Reading a nanobody interface on a bacterial T9SS sorting domain

The target is a bacterial T9SS type A sorting domain-containing protein, and the sequence here may be just one domain of it. Its binding site combines strand residues (G70 to Y72, K86, I88 to L90) with loop residues (Y13 to N18, D39 to L41, E68, S69 and K91). All structures and binding effects described here come from computation, and none has been measured.

Target sequence: MKRLESYHLSQNYPNPFNPCTEISYHLPKPSFVTLKVYDVLGREMMTLVNEKKPAGTYKINLNALGLESGIYFYQLKTEDFTEKKKMILLK

The binder is a 123-residue nanobody, numbered sequentially along its chain rather than by an antibody scheme.

Starting sequence: QVQLVESGGGLVQAGGSLRLSCAASGATSSLVAMTWFRQAPGKEREFVAAVMVDDGSTTYLPSVKGRFTISRDNAKNTVYLQMSSLKPEDTAVYYCGGYVLRLGGGGKLKLYWGQGTQVTVSS

Predicted structure:
Amino acid sequence: MKRLESYHLSQNYPNPFNPCTEISYHLPKPSFVTLKVYDVLGREMMTLVNEKKPAGTYKINLNALGLESGIYFYQLKTEDFTEKKKMILLK
Amino acid sequence: QVQLVESGGGLVQAGGSLRLSCAASGATSSLVAMTWFRQAPGKEREFVAAVMVDDGSTTYLPSVKGRFTISRDNAKNTVYLQMSSLKPEDTAVYYCGGYVLRLGGGGKLKLYWGQGTQVTVSS
């Protein structure tokens, strides 16, 4: 599902996950992208992306082997877009 | 505290089907997810399937996807594992798991599980 000229952050799949999951996102134009994982208290747990990327659709494999079972959030952030989604790690 | 009681295990021939049930009781309002996992003799515990309480989304061990279906009765705190096209390598003790939010735990989950139910698949 792609919309012209729109950012998109997908729900991770699988969710719940153990310990690997895939996150997809879409950039309608070149963007400096951060994609980070937070716990429910807002503490930063991981950085998955922190770089400039051309327009396109991207897939990132997340391995959460070092995290405890729990509720986490991942946030995609660019100059023009911010979105977060909840994910559930069940180890 | 959450208590989990599995049932429905037994002996079945390869290619057969079996339906496992798991009833949850106690402090079930804090359940986030219900799971099935299995352990064969001499092997580590292996995740089989999970269902999220809030939206019903599911995930499966790749080797059982398409053969096993996890489901939850919304009116009851019961989860099922429908197993079909069973193979001898599915032989294991099957455990029902429940994940609950830990008090003051910052989103961390505690796993409760039952005593297990034996599934034996003969050739």
């Amino acid at each position: 599902m792609k919309r012209l000229e729109s950012y998109h952050l997908s729900q991770n799949y699988p969710n719940p996950f153990n310990p690997c999951t895939e996150i997809s996102y879409h950039l309608p134009k070149p963007s400096f992208v951060t994609l980070k994982v937070y716990d429910v208290l807002g503490r930063e747990m991981m950085t998955l992306v922190n770089e400039k990327k051309p327009a396109g659709t991207y897939k990132i494999n997340l391995n959460a082997l070092g995290l405890e079972s729990g509720i986490y959030f991942y946030q995609l952030k660019t100059e023009d877009f911010t979105e977060k989604k909840k994910m559930i790690l069940l180890k | 505290q959450v208590q989990l009681v599995e049932s429905g295990g037994g002996l079945v021939q390869a290619g057969g089907s079996l339906r496992l049930s798991c009833a949850a009781s106690g402090a079930t309002s804090s359940l986030v997810a219900m799971t099935w996992f299995r352990q064969a003799p001499g092997k580590e515990r292996e995740f089989v399937a999970a269902v999220m309480v809030d939206d019903g989304s599911t995930t499966y061990l790749p080797s059982v996807k398409g053969r096993f279906t996890i489901s939850r009765d919304n009116a009851k705190n019961t989860v099922y594992l429908q197993m079909s096209s069973l193979k001898p390598e599915d032989t294991a003790v099957y455990y029902c798991g429940g994940y609950v939010l830990r008090l003051g735990g910052g989103g961390k989950l505690k796993l409760y599980w039952g005593q297990g139910t034996q599934v034996t698949v003969s050739s």

At the outset, the binder's CDR2 loop rests on the target's P16 and I88, and its D54 forms a salt bridge with the target's K86. In CDR3, Y99 lies against the target's L90, while G107 and L109 make backbone-to-backbone hydrogen bonds with the target's I71 and S69. Each candidate is built from the best design so far and compared with it.

The first candidate swaps Y to W at position 99 and G to S at position 106, both in CDR3. Predicted affinity holds about steady. Tryptophan still covers the target's L90 but loses the hydrogen bond that tyrosine makes to the backbone of K91, while S106 only grazes the target's V40. That bond therefore looks dispensable, at least with a large ring in place. Neither swap is kept.

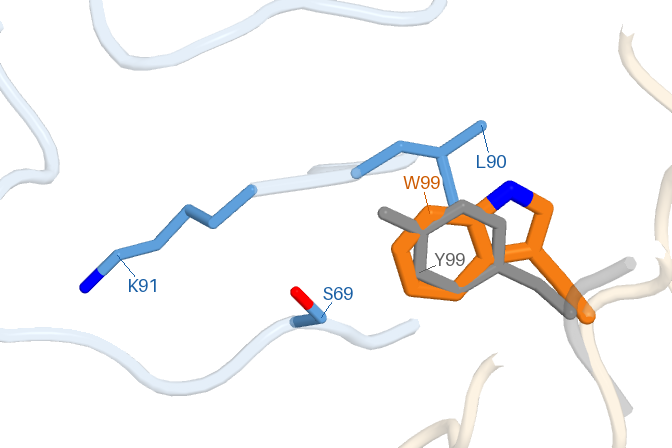
Y to W at position 99 near the target's S69, L90 and K91, with the old side chain gray, the new one orange and target residues blue. Only one of the repeated predictions is pictured each time, with dashes for its possible hydrogen bonds; the description keeps to bonds found in a majority of the models.

Next come S to G at position 57, in CDR2, and G to D at position 106. Predicted affinity rises, and both swaps are carried forward. G57 now brushes the target's P16, and D106 stays at the fringe of V40 and L41. The clearer change is nearby, where the binder's K108 gains a salt bridge with the target's D39. The benefit may be indirect, through loop positioning, and cannot be assigned to either swap.

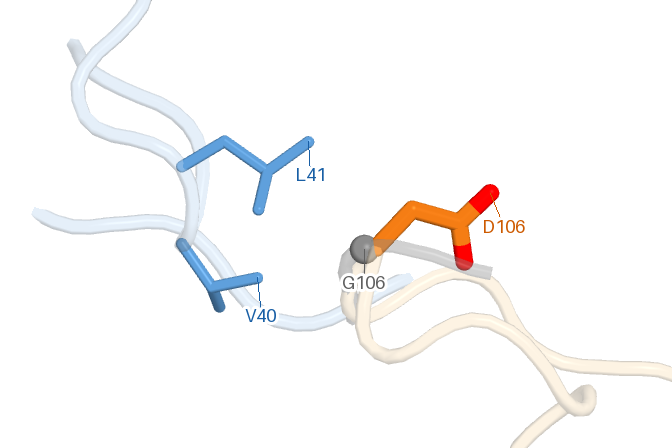
G to D at position 106, with the target's V40 and L41.

With Y to S at position 99 and D to N at position 106, predicted affinity falls steeply, and the model cannot place the binder with confidence. Serine is probably too short to cover the target's L90 as tyrosine does, though removing the charge at 106 may also contribute. The candidate is dropped.

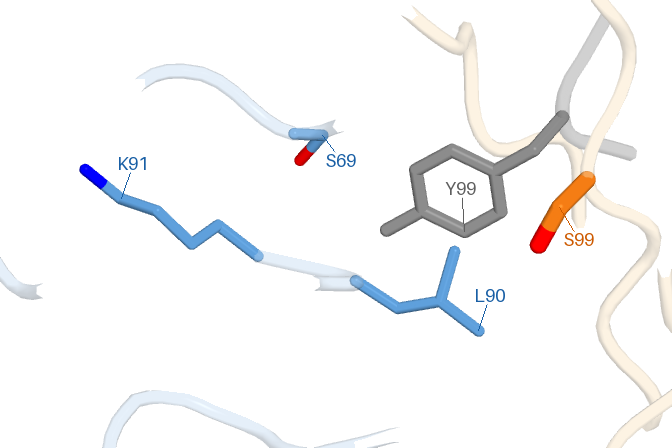
Y to S at position 99, with the target's S69, L90 and K91.

Swapping D to E at position 54, in CDR2, and Y to R at position 99 raises predicted affinity. Arginine's long, hydrogen-donating side chain gives up close contact with the target's L90, but keeps the bond to the K91 backbone and adds one to S69. D54 was by now only skimming the target's K86, and E54 has no stable partner. Elsewhere, the binder's F47 and A50 settle against the target's N18 and L90, while its K65 loses a hydrogen bond to Y13. The new polar contact at 99 is a plausible contributor, and both swaps stay.

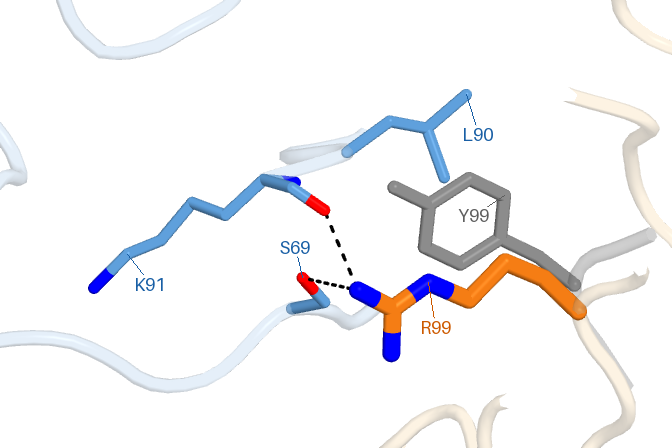
Y to R at position 99, with the target's S69, L90 and K91.

The next candidate has A to T at position 33, in CDR1, and G to M at position 57. Predicted affinity falls sharply. T33 touches the target's L90 as alanine did, and M57 remains at the edge of N15 and P16. The binder's A50 loses its hold on L90, yet its T59 and K65 gain hydrogen bonds. These contacts do not explain so large a drop, although crowding by the bigger side chains is possible. Both swaps are discarded.

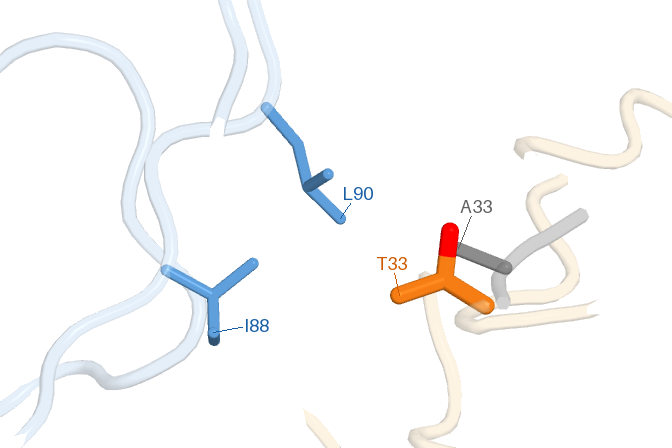
A to T at position 33, with the target's I88 and L90.

G to F at position 107 and K to T at position 108 bring a large fall in predicted affinity and leave no reliable binding arrangement. Before the swaps, G107 pairs with the backbone of the target's I71, and K108 bridges to D39 and lies along E68 and Y72, despite the like charge of nearby R43. A bulky ring could upset the backbone pairing, and threonine cannot form a salt bridge. Either might be responsible, and neither is kept.

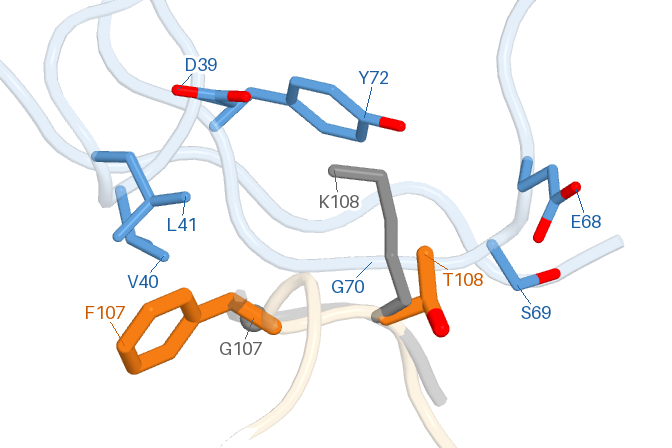
G to F at position 107 and K to T at position 108, with target residues including D39, E68 and Y72.

For R to M at position 99 with G to A at position 107, predicted affinity again falls a long way, and the binder's placement is uncertain. Methionine cannot donate arginine's hydrogen bonds to the target's S69 and K91. Alanine adds only a methyl group, but it restricts the backbone shapes available beside the target's I71. With the two explanations entangled, the candidate is set aside.

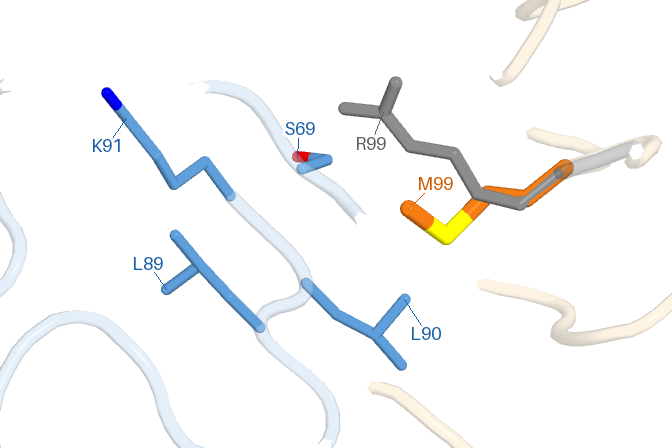
R to M at position 99, laid onto the earlier design's pose, with the target's S69, L89, L90 and K91.

Two CDR2 swaps follow, M to I at position 52 and T to R at position 59. Predicted affinity rises. Isoleucine keeps methionine's contacts with the target's P16 and I88 and adds N15. Where threonine touched only P16, R59 stretches across the target's P14, P16, F17 and N18 and hydrogen bonds to the backbones of P16 and L90. The binder's F47 and A50 lose their contacts, but its V32 meets I88, its R99 meets L90 and its E54 forms a salt bridge with K86. Fuller coverage of the proline-rich loop likely helps, and this pair joins the best design so far.

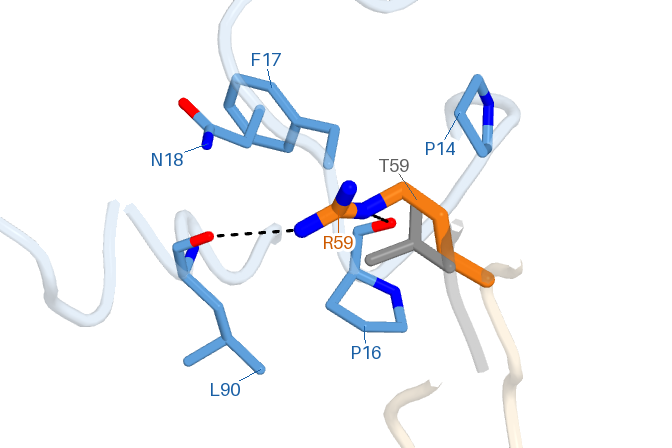
T to R at position 59, with the target's P14, P16, F17, N18 and L90.

When A to V at position 50 is combined with I to F at position 52, predicted affinity falls heavily. F52 touches the same target residues as isoleucine, and V50 only brushes L90. However, the binder's A33 comes away from the target's L90, and its R59 from F17 and N18. The added CDR2 bulk may be pushing neighboring contacts apart, so a swap can keep its own partners and still be costly. The pair is left behind.

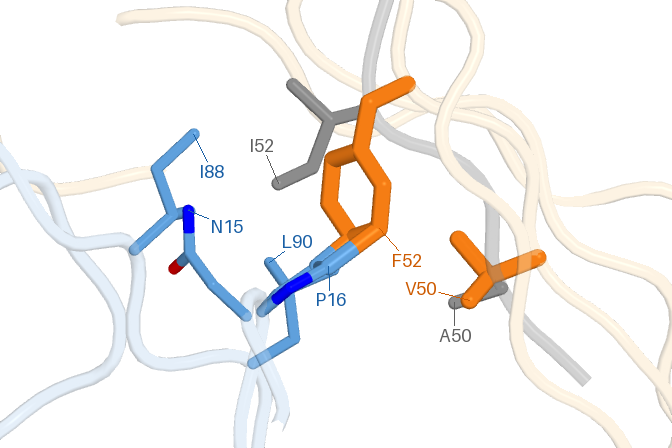
A to V at position 50 and I to F at position 52, with the target's N15, P16, I88 and L90.

A single swap, R to Y at position 99, raises predicted affinity and is carried forward. The restored tyrosine lies against the target's S69 and L90 and keeps the hydrogen bond to the K91 backbone. Arginine's bond to S69 disappears, as does the bond from the binder's R59 to the L90 backbone. Here a rigid ring seems to be worth more than those polar contacts. Arginine arrived earlier with another swap and among different neighbors, so this is the cleaner comparison.

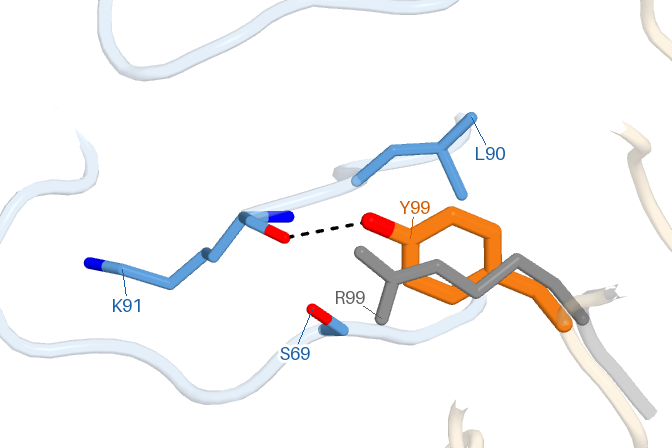
R to Y at position 99, with the target's S69, L90 and K91.

Predicted affinity falls with I to V at position 52 and D to H at position 106. Valine, one carbon smaller, still touches the target's P16 and I88 but no longer reaches N15. Histidine makes firmer contact with the target's L41 while removing a negative charge. That added contact apparently fails to offset what is lost, and neither swap stays.

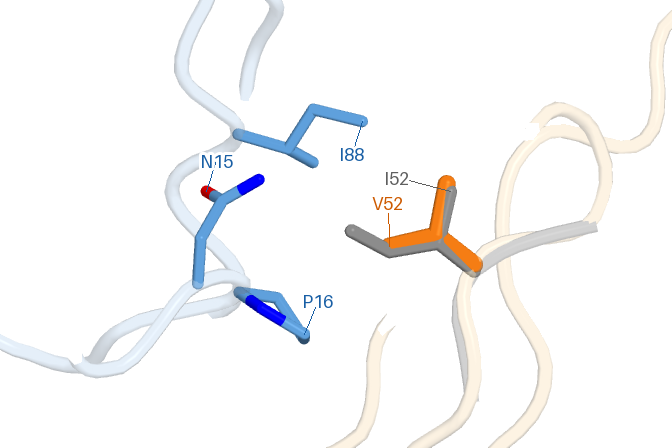
I to V at position 52, with the target's N15, P16 and I88.

T to L at position 58, in CDR2, leaves predicted affinity essentially unchanged. Both side chains merely skirt the target's N15 and P16, so a more hydrophobic residue probably has little to bury. The binder's neighboring R59 loses its hydrogen bond to the P16 backbone without evident cost. Threonine remains.

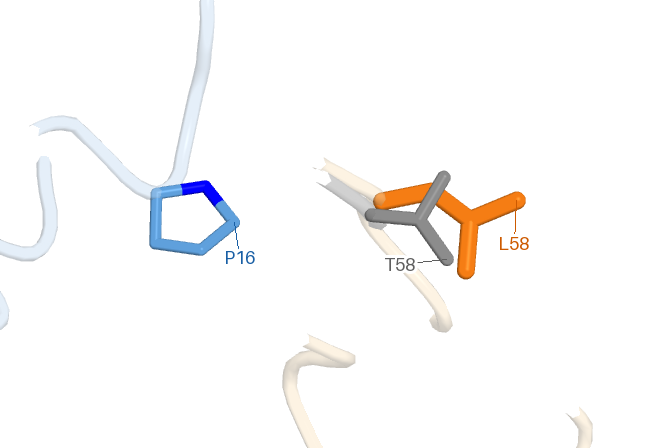
T to L at position 58, with the target's P16.

Another candidate pairs Y to L at position 99 with G to Y at position 107. Predicted affinity falls steeply, and no dependable complex emerges. Leucine lacks both the flat ring that rests on the target's S69 and L90 and the hydroxyl that can bond to K91. Tyrosine at 107 may hinder pairing with the target's I71, as suspected for phenylalanine. Both swaps are dropped.

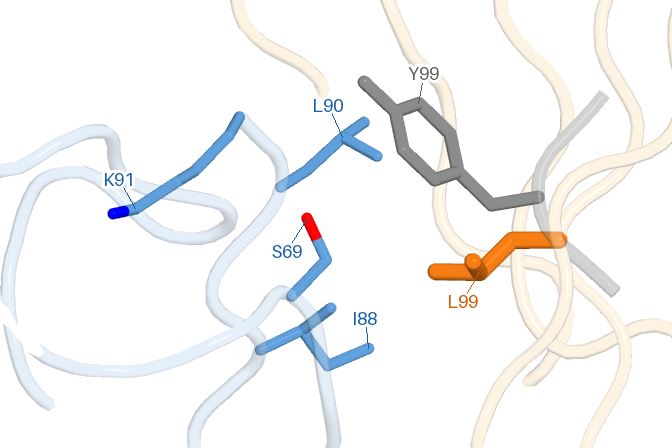
Y to L at position 99, with the target's S69, I88, L90 and K91.

After G to R at position 105 and G to D at position 107, both in CDR3, predicted affinity falls. R105 leaves the edge of the target's V40 and L41 and just grazes E68. D107 preserves the backbone bond with the target's I71 and gains contact with V40 and I71, so a side chain can fit here. However, it puts a negative charge close to the target's D39, and repulsion is a reasonable suspect. The pair is not kept.

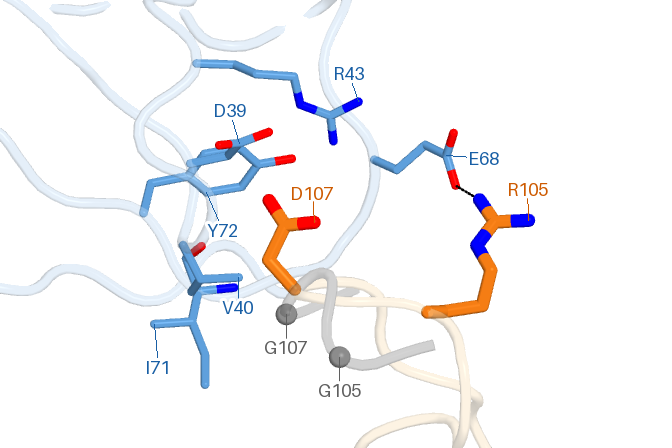
G to R at position 105 and G to D at position 107, with target residues including D39, V40, E68 and I71.

G to K at position 105, on its own, makes little difference to predicted affinity. Like glycine, lysine has only fleeting contact with the target's V40 and L41, and it probably faces solvent. This tolerance of a positive charge hints that D107 caused the previous fall, though lysine is not arginine. Glycine stays.

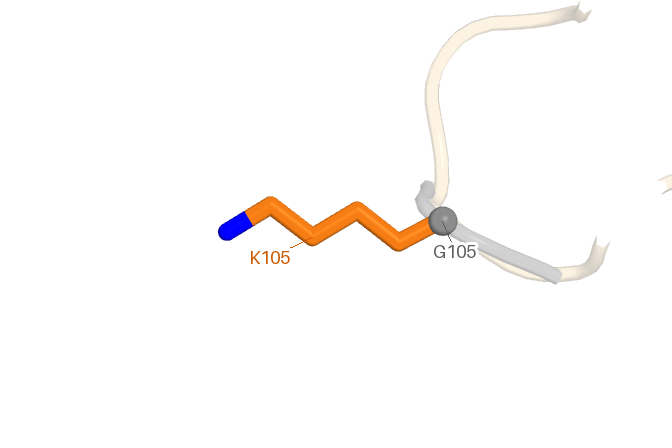
G to K at position 105, with no target residue close enough to be drawn.

With L to I at position 31, in CDR1, and R to T at position 59, predicted affinity stays about level. Neither residue at 31 engages the target consistently. T59 gives up the target's F17 but retains P14, P16 and the hydrogen bond to the P16 backbone. Arginine's reach thus seems optional, which suggests that I52 may have contributed to their earlier joint gain. The best design so far is unchanged.

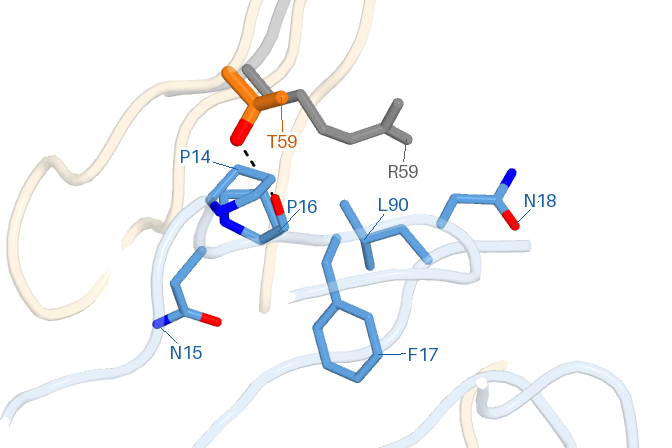
R to T at position 59, with the target's loop from P14 to N18 and its L90.

G to Y at position 57 and R to Y at position 59 produce a large fall in predicted affinity. Y57 presses on the target's N15 and P16, but Y59 barely reaches P16 and loses P14, F17 and the backbone bond. The binder's I52 also parts from N15. Two rings may be too much for this stretch of CDR2, and both are discarded.

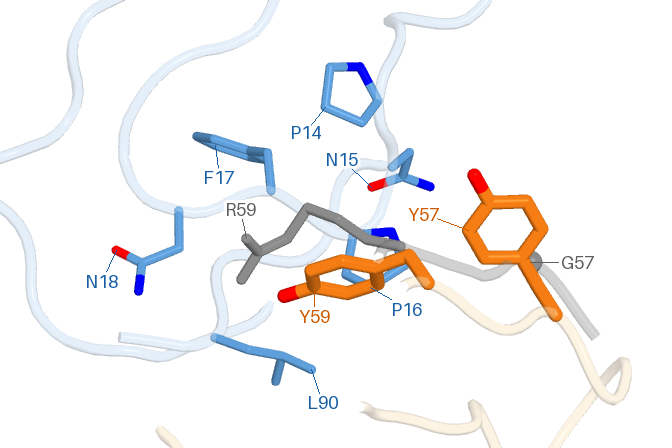
G to Y at position 57 and R to Y at position 59, with the target's loop from P14 to N18 and its L90.

Swapping I to M at position 52 and R to K at position 59 lowers predicted affinity. Methionine, like valine, keeps the target's P16 and I88 but misses N15. Lysine holds P14 and P16 without F17 or the backbone bond, and the binder's K65 loses its bond to the target's Y13. Earlier candidates tolerated losing F17 or that backbone bond separately, so the cause may be position 52 or the accumulated losses. Neither swap is retained.

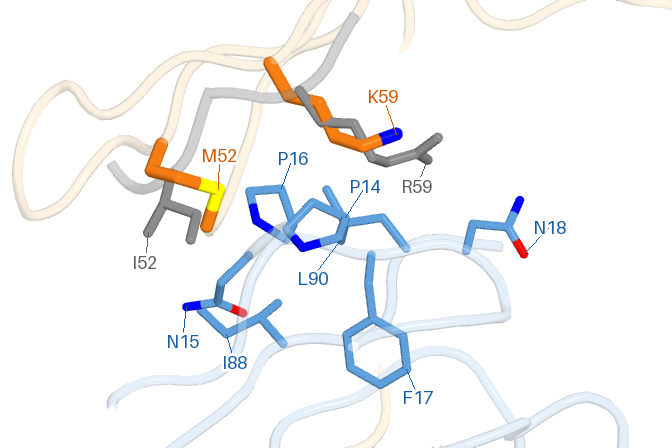
I to M at position 52 and R to K at position 59, with target residues including N15, P16, F17 and I88.

For E to D at position 54 and L to K at position 109, in CDR3, predicted affinity falls sharply and the model finds no trustworthy placement. E54 had bridged to the target's K86, while L109 lay on S69 and G70 and paired with the S69 backbone. Aspartate at 54 was compatible with earlier complexes, so replacing the snug leucine with a charged side chain is the likelier cause. The candidate is dropped.

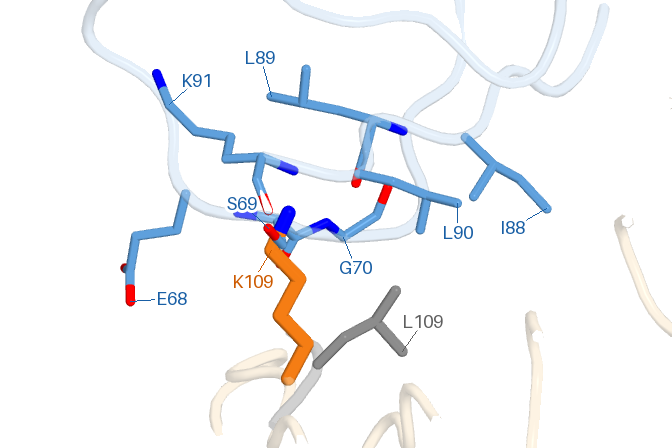
L to K at position 109, laid onto the earlier design's pose, with target residues including E68, S69, G70 and L90.

The best design overall is the one that restored tyrosine at 99. It differs from the start by M to I at position 52, D to E at position 54, S to G at position 57, T to R at position 59 and G to D at position 106. Its predicted affinity is far higher than the start's, and its interface is modelled with confidence.

Final sequence: QVQLVESGGGLVQAGGSLRLSCAASGATSSLVAMTWFRQAPGKEREFVAAVIVEDGGTRYLPSVKGRFTISRDNAKNTVYLQMSSLKPEDTAVYYCGGYVLRLGGDGKLKLYWGQGTQVTVSS

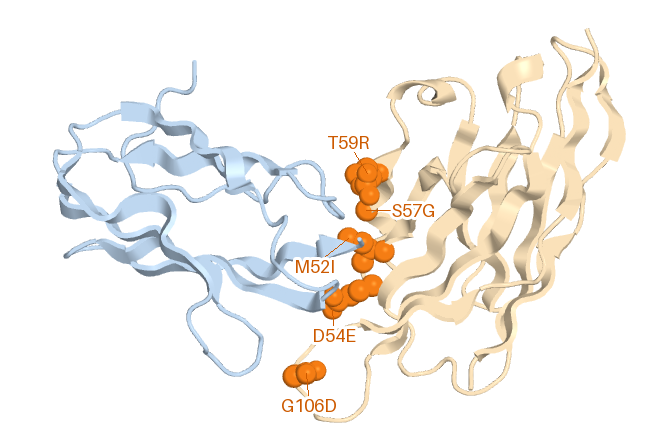
The whole final complex, with the target pale blue, the binder pale orange and side chains that differ from the start as orange spheres.

Against this target, the predictions favor a CDR3 that pairs backbone to backbone with the target's I71 and S69, using glycine at 107 and leucine at 109. They also favor a large side chain at 99, preferably tyrosine, covering the target's L90 and bonding to the K91 backbone. In CDR2, isoleucine at 52 spans the target's N15, P16 and I88, and either arginine or threonine at 59 rests on P14 and P16. The binder's V32 and A33 add nonpolar contact with the target's I88 and L90. Around this core, the binder's E54, R102 and K65 make polar links to the target's K86, E68 and Y13, and its K108 lies against E68. Positions 31, 58 and 105 appear forgiving.

The predictions disfavor extra bulk at 33, 50 and 57, rings at 52 and 59, serine, methionine or leucine at 99, and lysine at 109. They also disfavor replacing G107, including with an acid that sits near the target's D39. All of these warnings come from paired swaps, so they are firmer about the combinations than about any single residue.